User: The target is a MarR family transcriptional regulator from Actinomycetes: MSATSGTNRSTEASDTGPLTVSNVMLLDTLWASMVSLYADLTSAAAAHGLTYSQAKALNVLRQGPAPMRALAGTLRCDASNMTGIIDRLEARGLVYREPSPTDRRVKNVVLSEDGAAAVSSIRDGMHGTHQALDSLSDAERTTLEGLLSRLFVTKDDRA

The starting minibinder is: MSAYEQAMNILDFLGINPNKKEKRRLRRLLGSPSRKKTAEDLIDALRDFAKNRPDVTDSEMRFMRGATLKIFAQQ

This is the structural model for those sequences.
């Protein structure tokens, strides 16, 4: 539903222009929210001596071992950039590589115990984000989750 | 985290990959230890980077500024 598509103005007495939020305003708000999330994650990662990209890689690996090309695909970065990220994480003991059981030429990247602890601590340390989300009522949380899922999470787009 | 590293993180978030010459320029502008870099220093360096990158949008420049200001305010 787009609040800006109304060609009919229904409403109150003596009415007025639209009471809706335009696409421009929504886009500006989305960009501002991205700034806030970026800043929180970056600060939380920095408390562990990690860059934003390194924290993203650890977060993906929470779901299980993954080959380098799958990580590069998921994080939308090129192979050389992904290799540099993983090399730095490995040097810190947060991940390790092991050969795939099905193809020895393929190496899986695996989250170490220290890596799992680091990413858990980073996620817990996003204090501004947690405070902002905690201010929402149960109804607002349900509505927000539904809207964001519909707009930006398309894993069920064949329904 | 150094101002150069902050610039690289911001560009990485936006999916903008500086080339070798651009990285060297950013390191020259932001990597000097002679004085502590401010948010304004980082914003100016990112503007300088964008001058030669027509693919960088106004929205991305607003993000760069906002992210910089937010990060420096948290310290």
């Amino acid at each position: 539903m787009s609040a800006t598509s109304g060609t009919n103005r229904s409403t109150e007495a003596s009415d007025t222009g639209p009471l809706t939020v335009s696409n421009v305003m929504l886009l500006d708000t989305l960009w501002a929210s991205m700034v806030s999330l970026y800043a929180d994650l970056t600060s939380a990662a920095a408390a562990h001596g990690l860059t934003y990209s390194q924290a993203k890689a650890l977060n993906v690996l929470r779901q299980g071992p993954a080959p380098m090309r799958a990580l590069a695909g998921t994080l939308r970065c090129d192979a050389s950039n992904m290799t540099g990220i993983i090399d730095r994480l490995e040097a810190r003991g947060l991940v390790y590589r092991e050969p795939s059981p099905t193809d020895r030429r393929v190496k899986n990247v695996v989250l170490s115990e220290d890596g799992a602890a680091a990413v858990s601590s980073i996620r817990d340390g996003m204090h501004g984000t947690h405070q902002a989300l905690d201010s929402l009522s149960d109804a607002e949380r349900t509505t927000l989750e539904g809207l964001l899922s519909r707009l930006f999470v398309t894993k069920d787009d064949r329904a | 985290m150094s101002a150069y590293e902050q610039a690289m993180n911001i560009l990485d978030f936006l999916g903008i990959n500086p080339n070798k010459k651009e990285k060297r320029r950013l390191r020259r502008l932001l990597g000097s230890p002679s004085r502590k870099k401010t948010a304004e220093d980082l914003i100016d360096a990112l503007r300088d980077f964008a001058k030669n990158r027509p693919d960088v949008t106004d929205s991305e420049m607003r993000f760069m500024r906002g992210a910089t200001l937010k990060i420096f305010a948290q310290q």

Model: Every structure and outcome here comes from computed predictions, not from measurement.

User: In the binder, Asp12 hydrogen-bonds to target Ser53, Phe13 rests against target Met34, Tyr38 and Tyr52, and Lys70 meets target Val35, Ser36 and Ala39. Do you estimate that D12Y, F13I and K70F together strengthen, weaken or preserve binding?

Model: They weaken it, by this estimate. The variant has no reliable placement on the target, so its contacts are unknown. Losing a hydrogen bond and the Phe13 ring may both hurt.

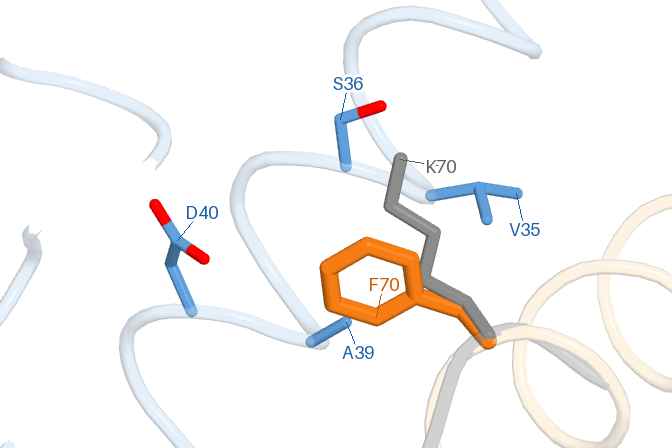
K70F laid onto the earlier pose, with the old side chain gray, the new one orange, and target Val35, Ser36, Ala39 and Asp40 blue. In every panel, a dashed line is a polar contact in that particular model; some don't hold up in repeat predictions, and the text doesn't count them.

User: I'm thinking about D12E and F13Y, plus F63Y in helix 4, where binder Phe63 contacts target Trp31, Met34, Val35 and Tyr38. Worth it?

Model: Probably not; binding is predicted to fall. The pose is uncertain, but the added hydroxyls may suit these largely nonpolar patches poorly.

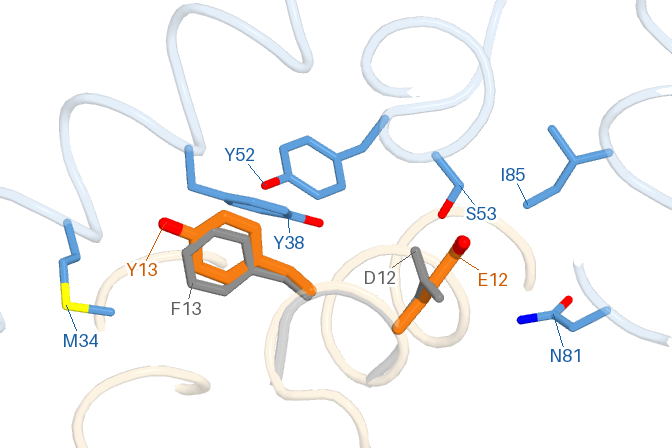
F13Y and D12E overlaid on the earlier pose, near target Met34, Tyr38, Tyr52 and Ser53.

User: Binder Gln6 grazes target Tyr38 and Thr42, while binder Ile10 leans on that tyrosine and hydrogen-bonds to it through the backbone. Q6I and I10W with K70I: good idea or bad?

Model: Bad idea; predicted binding drops. No dependable pose emerges. Tryptophan might crowd target Tyr38, though any of the three swaps could be responsible.

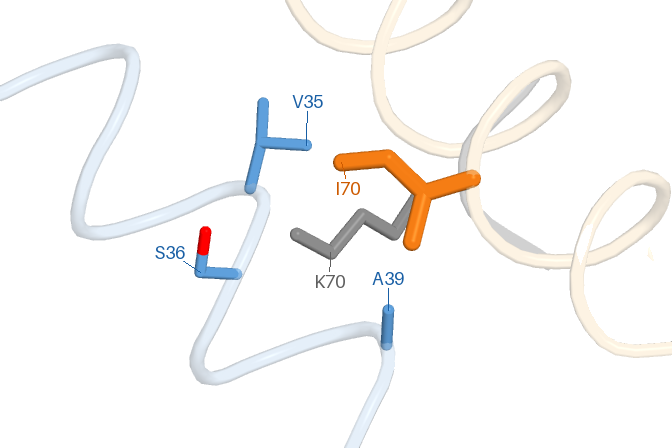
K70I superimposed on the earlier pose, beside target Val35, Ser36 and Ala39.

User: Binder Leu14 lies against target Trp31. What is your estimate for L14Q combined with D12M and F13Y?

Model: Weaker binding is expected. The binder's position is unresolved. Plausibly, glutamine is too polar for the tryptophan contact, or methionine cannot replace the hydrogen bond to target Ser53.

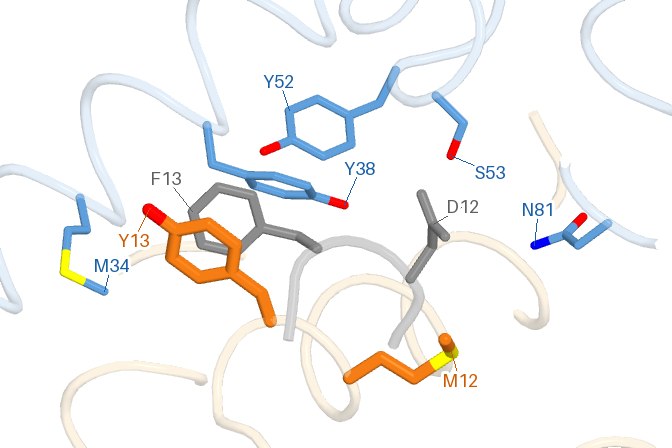
F13Y and D12M with target Met34, Tyr38, Tyr52 and Ser53.

User: Is Q6L worth it alone, at that light contact with target Tyr38 and Thr42?

Model: Not for binding; little change is expected, and the starting design stays. Leucine only brushes target Tyr38, probably burying too little surface to matter.

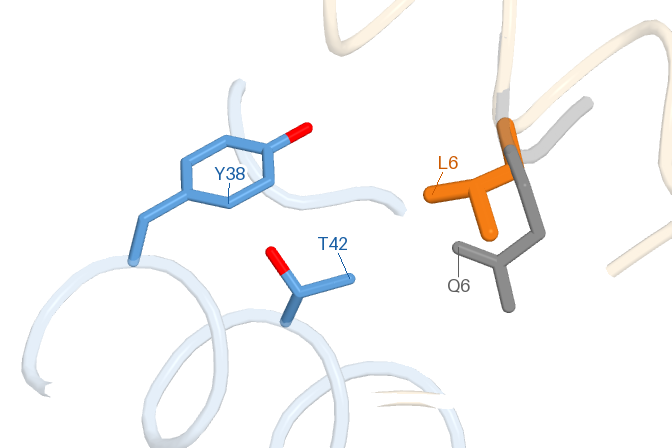
Q6L beside target Tyr38 and Thr42.

User: Binder Asn9 sits against target Tyr38 and Tyr52, and binder Ser59 against target Trp31. N9M with S59I: good idea or bad?

Model: Bad idea; modelled binding declines. There is no trustworthy pose to inspect. Both side chains grow, and either may lack room beside those aromatic rings.

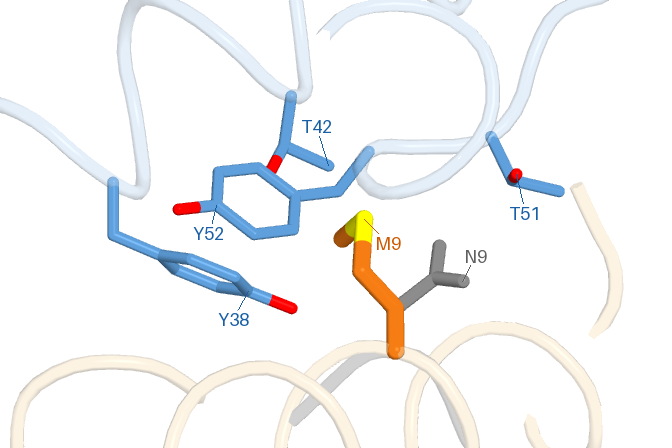
N9M laid onto the earlier pose, among target Tyr38, Thr42, Thr51 and Tyr52.

User: Binder Gly66, in helix 4, hardly reaches target Val35. Does G66F strengthen, weaken or preserve binding?

Model: Weakens, by this estimate. The variant finds no clear docking position. A bulky, rigid ring may be hard to fit here.

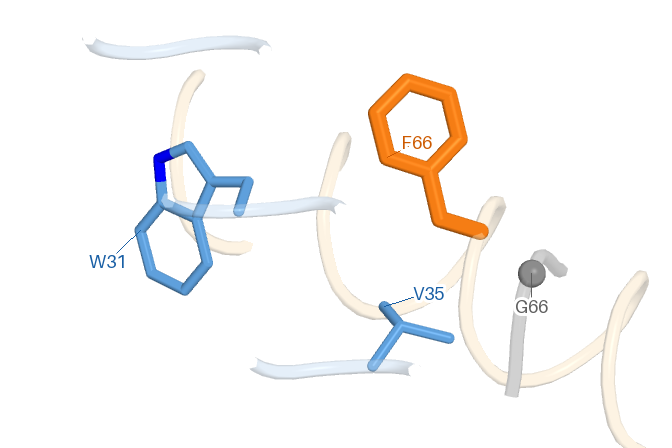
G66F near target Trp31 and Val35.

User: I'm considering Q6L again, now with N9G, which removes the helix 1 side chain lying against target Tyr38 and Tyr52. Worth it?

Model: Probably, yes. A large gain in binding is predicted, making this the best design so far. Binder Gly9 forms a backbone hydrogen bond to target Tyr38, while Leu6 only skims target Tyr38 and Thr42. Binder Met1 gains contact with target Thr42 and Ala46, and binder Glu5 with target Thr51.

Since Q6L alone changes little, N9G appears decisive. Glycine usually costs helix stability, but here the missing side chain probably lets helix 1 settle closer to the target. Both swaps carry forward.

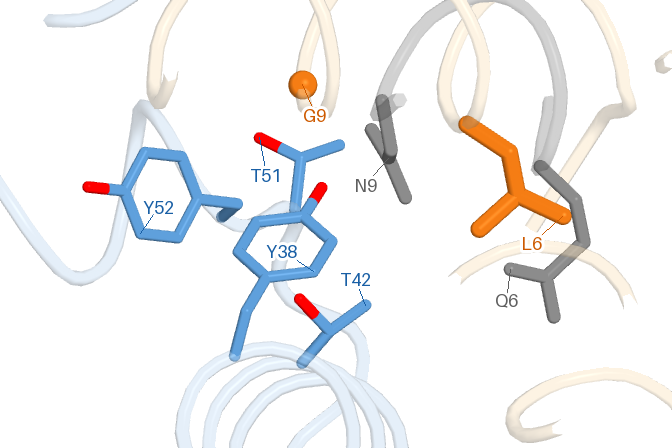
N9G and Q6L with target Tyr38, Thr42, Thr51 and Tyr52.

User: In that design, binder Leu14 and Phe63 both touch target Trp31, and binder Ile71 meets target Tyr38, Ala39 and Thr42. L14F, F63W and I71M: good idea or bad?

Model: Bad idea; predicted binding drops sharply. No reliable pose remains. Enlarging two residues around the same tryptophan may overfill the patch, although I71M could also contribute.

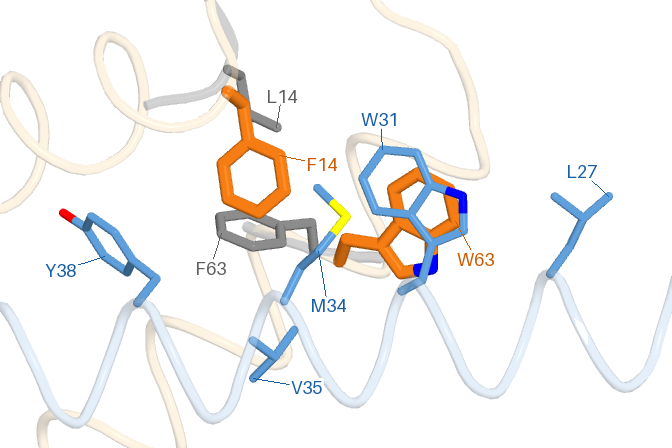
F63W and L14F overlaid on the earlier pose, near target Trp31, Met34, Val35 and Tyr38.

User: Binder Glu5 rests on target Thr51. What is your best estimate for E5D?

Model: Binding is predicted to weaken, so the swap is set aside. Aspartate keeps the charge and still meets target Thr51, so the contacts don't explain the loss.

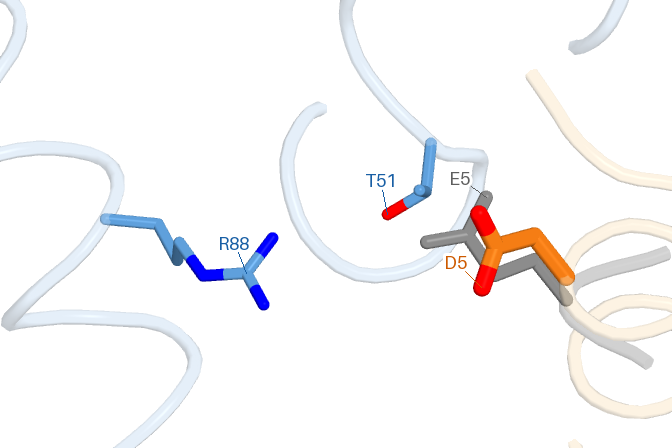
E5D with target Thr51 and Arg88.

User: Binder Ala67, in helix 4, touches target Tyr38. Is A67T worth it, together with E5Y at the contact with target Thr51?

Model: Probably not; binding is predicted to fall steeply. The complex is too uncertain to read, but either larger side chain could disturb a close fit.

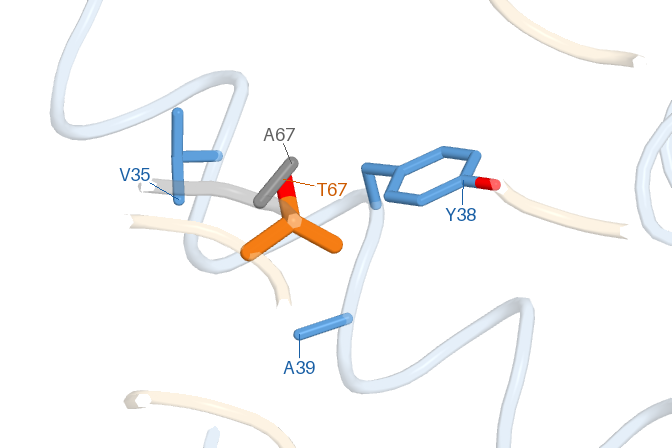
A67T beside target Val35, Tyr38 and Ala39.

User: Binder Asn17, in a loop, brushes target Arg76, and binder Phe63 sits among target Trp31, Met34, Val35 and Tyr38. N17A with F63Y: good idea or bad?

Model: Bad idea; computed binding is far weaker. The binder cannot be placed with confidence. Burying a hydroxyl may be costly, as both variants containing F63Y lose ground, but neither isolates it.

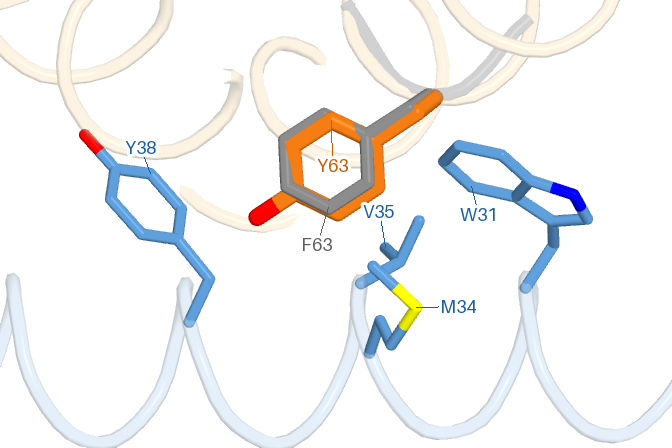
F63Y superimposed on the earlier pose, among target Trp31, Met34, Val35 and Tyr38.

User: Back at binder Gly66, with its faint contact to target Val35, does G66E strengthen, weaken or preserve binding?

Model: Strengthens, by this estimate, and it joins the best design so far. Glutamate now lies against target Val35. Unlike phenylalanine, it can probably cover the valine with its flexible carbon stem while turning a charged tip toward water.

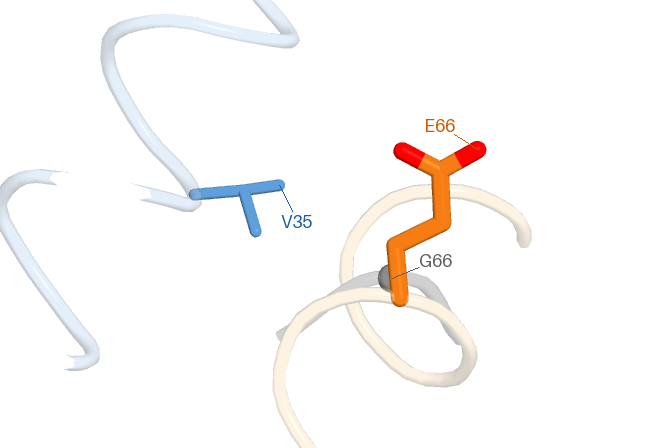
G66E beside target Val35.

User: I'm thinking about E60Q, where binder Glu60 just grazes target Trp31. Worth it?

Model: Not for binding; no real change is expected, so the best design so far stands. Glutamine grazes the same residue, suggesting that charge matters little at this edge.

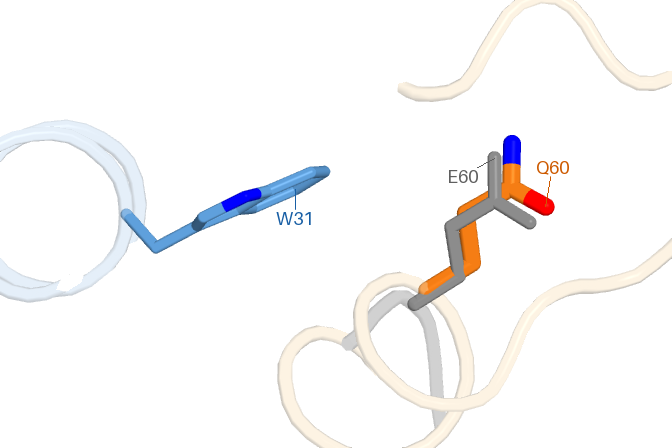
E60Q near target Trp31.

User: What about A67T alone, where the binder's alanine meets target Tyr38: good idea or bad?

Model: Bad idea; predicted binding drops a long way. Threonine touches target Val35 as well as Tyr38, but its branched side chain probably needs more room than this spot offers.

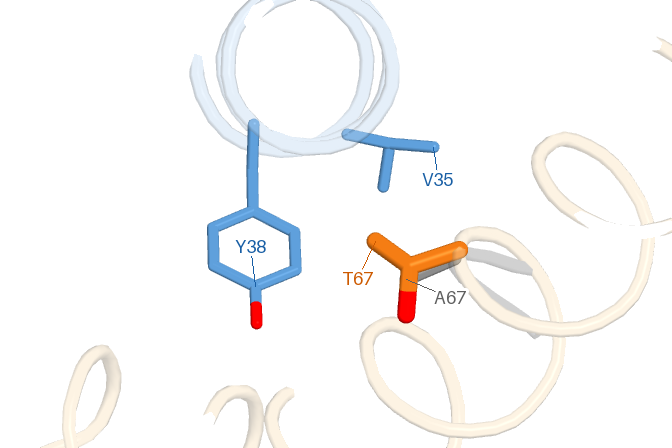
A67T with target Val35 and Tyr38.

User: And your estimate for A67I, putting a larger, fully nonpolar residue at that contact with target Tyr38?

Model: Much weaker binding is predicted. Isoleucine also reaches target Val35 and Tyr38, but binder Asp12, Ser59 and Phe63 lose their packing against target Tyr52, Trp31 and Tyr38, respectively. With polar and nonpolar replacements both faring badly, branched bulk is the likely problem, here wedging the surfaces apart. Alanine stays.

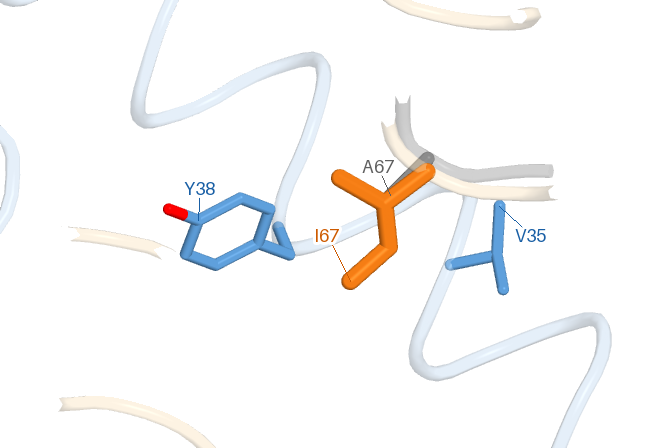
A67I with target Val35 and Tyr38.

User: Binder Glu5 touches target Thr51, binder Ile10 lies against target Tyr38, and binder Glu60 skims target Trp31. Are E5D, I10M and E60Q worth it together?

Model: Probably, yes. A gain in binding is predicted, and all three carry forward. Each position keeps its contacts, including the backbone hydrogen bond from binder position 10 to target Tyr38, so these don't explain the gain. E5D alone hurts an earlier design and E60Q alone is neutral, which hints that flexible methionine fits the tyrosine better. However, no variant isolates I10M, and the swaps may act jointly.

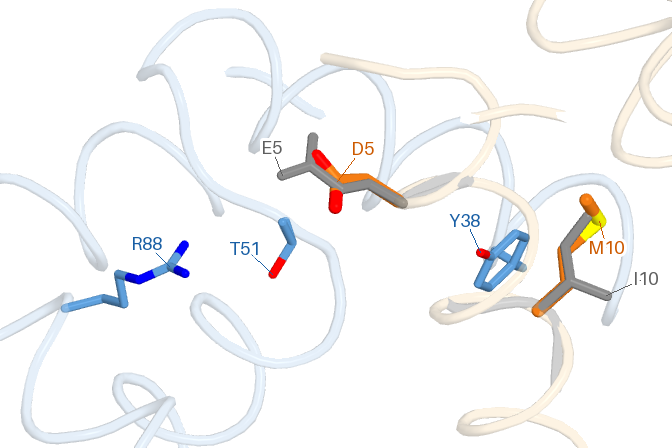
I10M and E5D with target Tyr38, Thr51 and Arg88.

User: Which design is best overall?

Model: The one carrying E5D, Q6L, N9G, I10M, E60Q and G66E. Its interface is confidently modelled, and it is predicted to bind far better than the start: MSAYDLAMGMLDFLGINPNKKEKRRLRRLLGSPSRKKTAEDLIDALRDFAKNRPDVTDSQMRFMREATLKIFAQQ

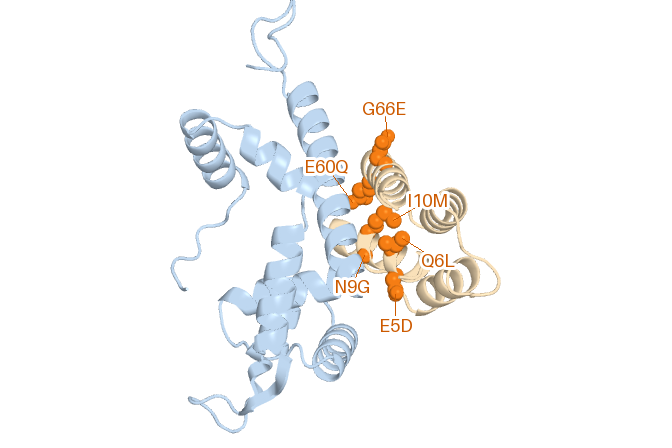
The whole final complex, with the target pale blue, the binder pale orange and side chains that differ from the start as orange spheres.

User: What does this target want from a binder?

Model: The predictions favor binder helices 1 and 4 fitting closely around target Tyr38. That means small residues at binder positions 9 and 67, glycine and alanine respectively, with nonpolar Met10, Phe13, Phe63 and Ile71 surrounding the ring. Binder Leu14, Ser59 and Phe63 cover target Trp31, while the long, flexible Glu66 and Lys70 lie along target Val35, Ser36 and Ala39.

Polar contacts complete the modelled interface. Binder Asp12 hydrogen-bonds to target Ser53 and forms a salt bridge with target Lys56, and binder Lys23 and Gln74 hydrogen-bond to target Asn81 and Ser43, respectively.

The predictions argue most clearly against branched residues at binder position 67 and phenylalanine at 66. They also favor keeping binder Asp12, Phe13, Leu14 and Phe63, though that evidence comes only from combined swaps. Peripheral binder positions 6 and 60 tolerate the single swaps tried, whereas near target Tyr38, making room tends to fare better than adding bulk.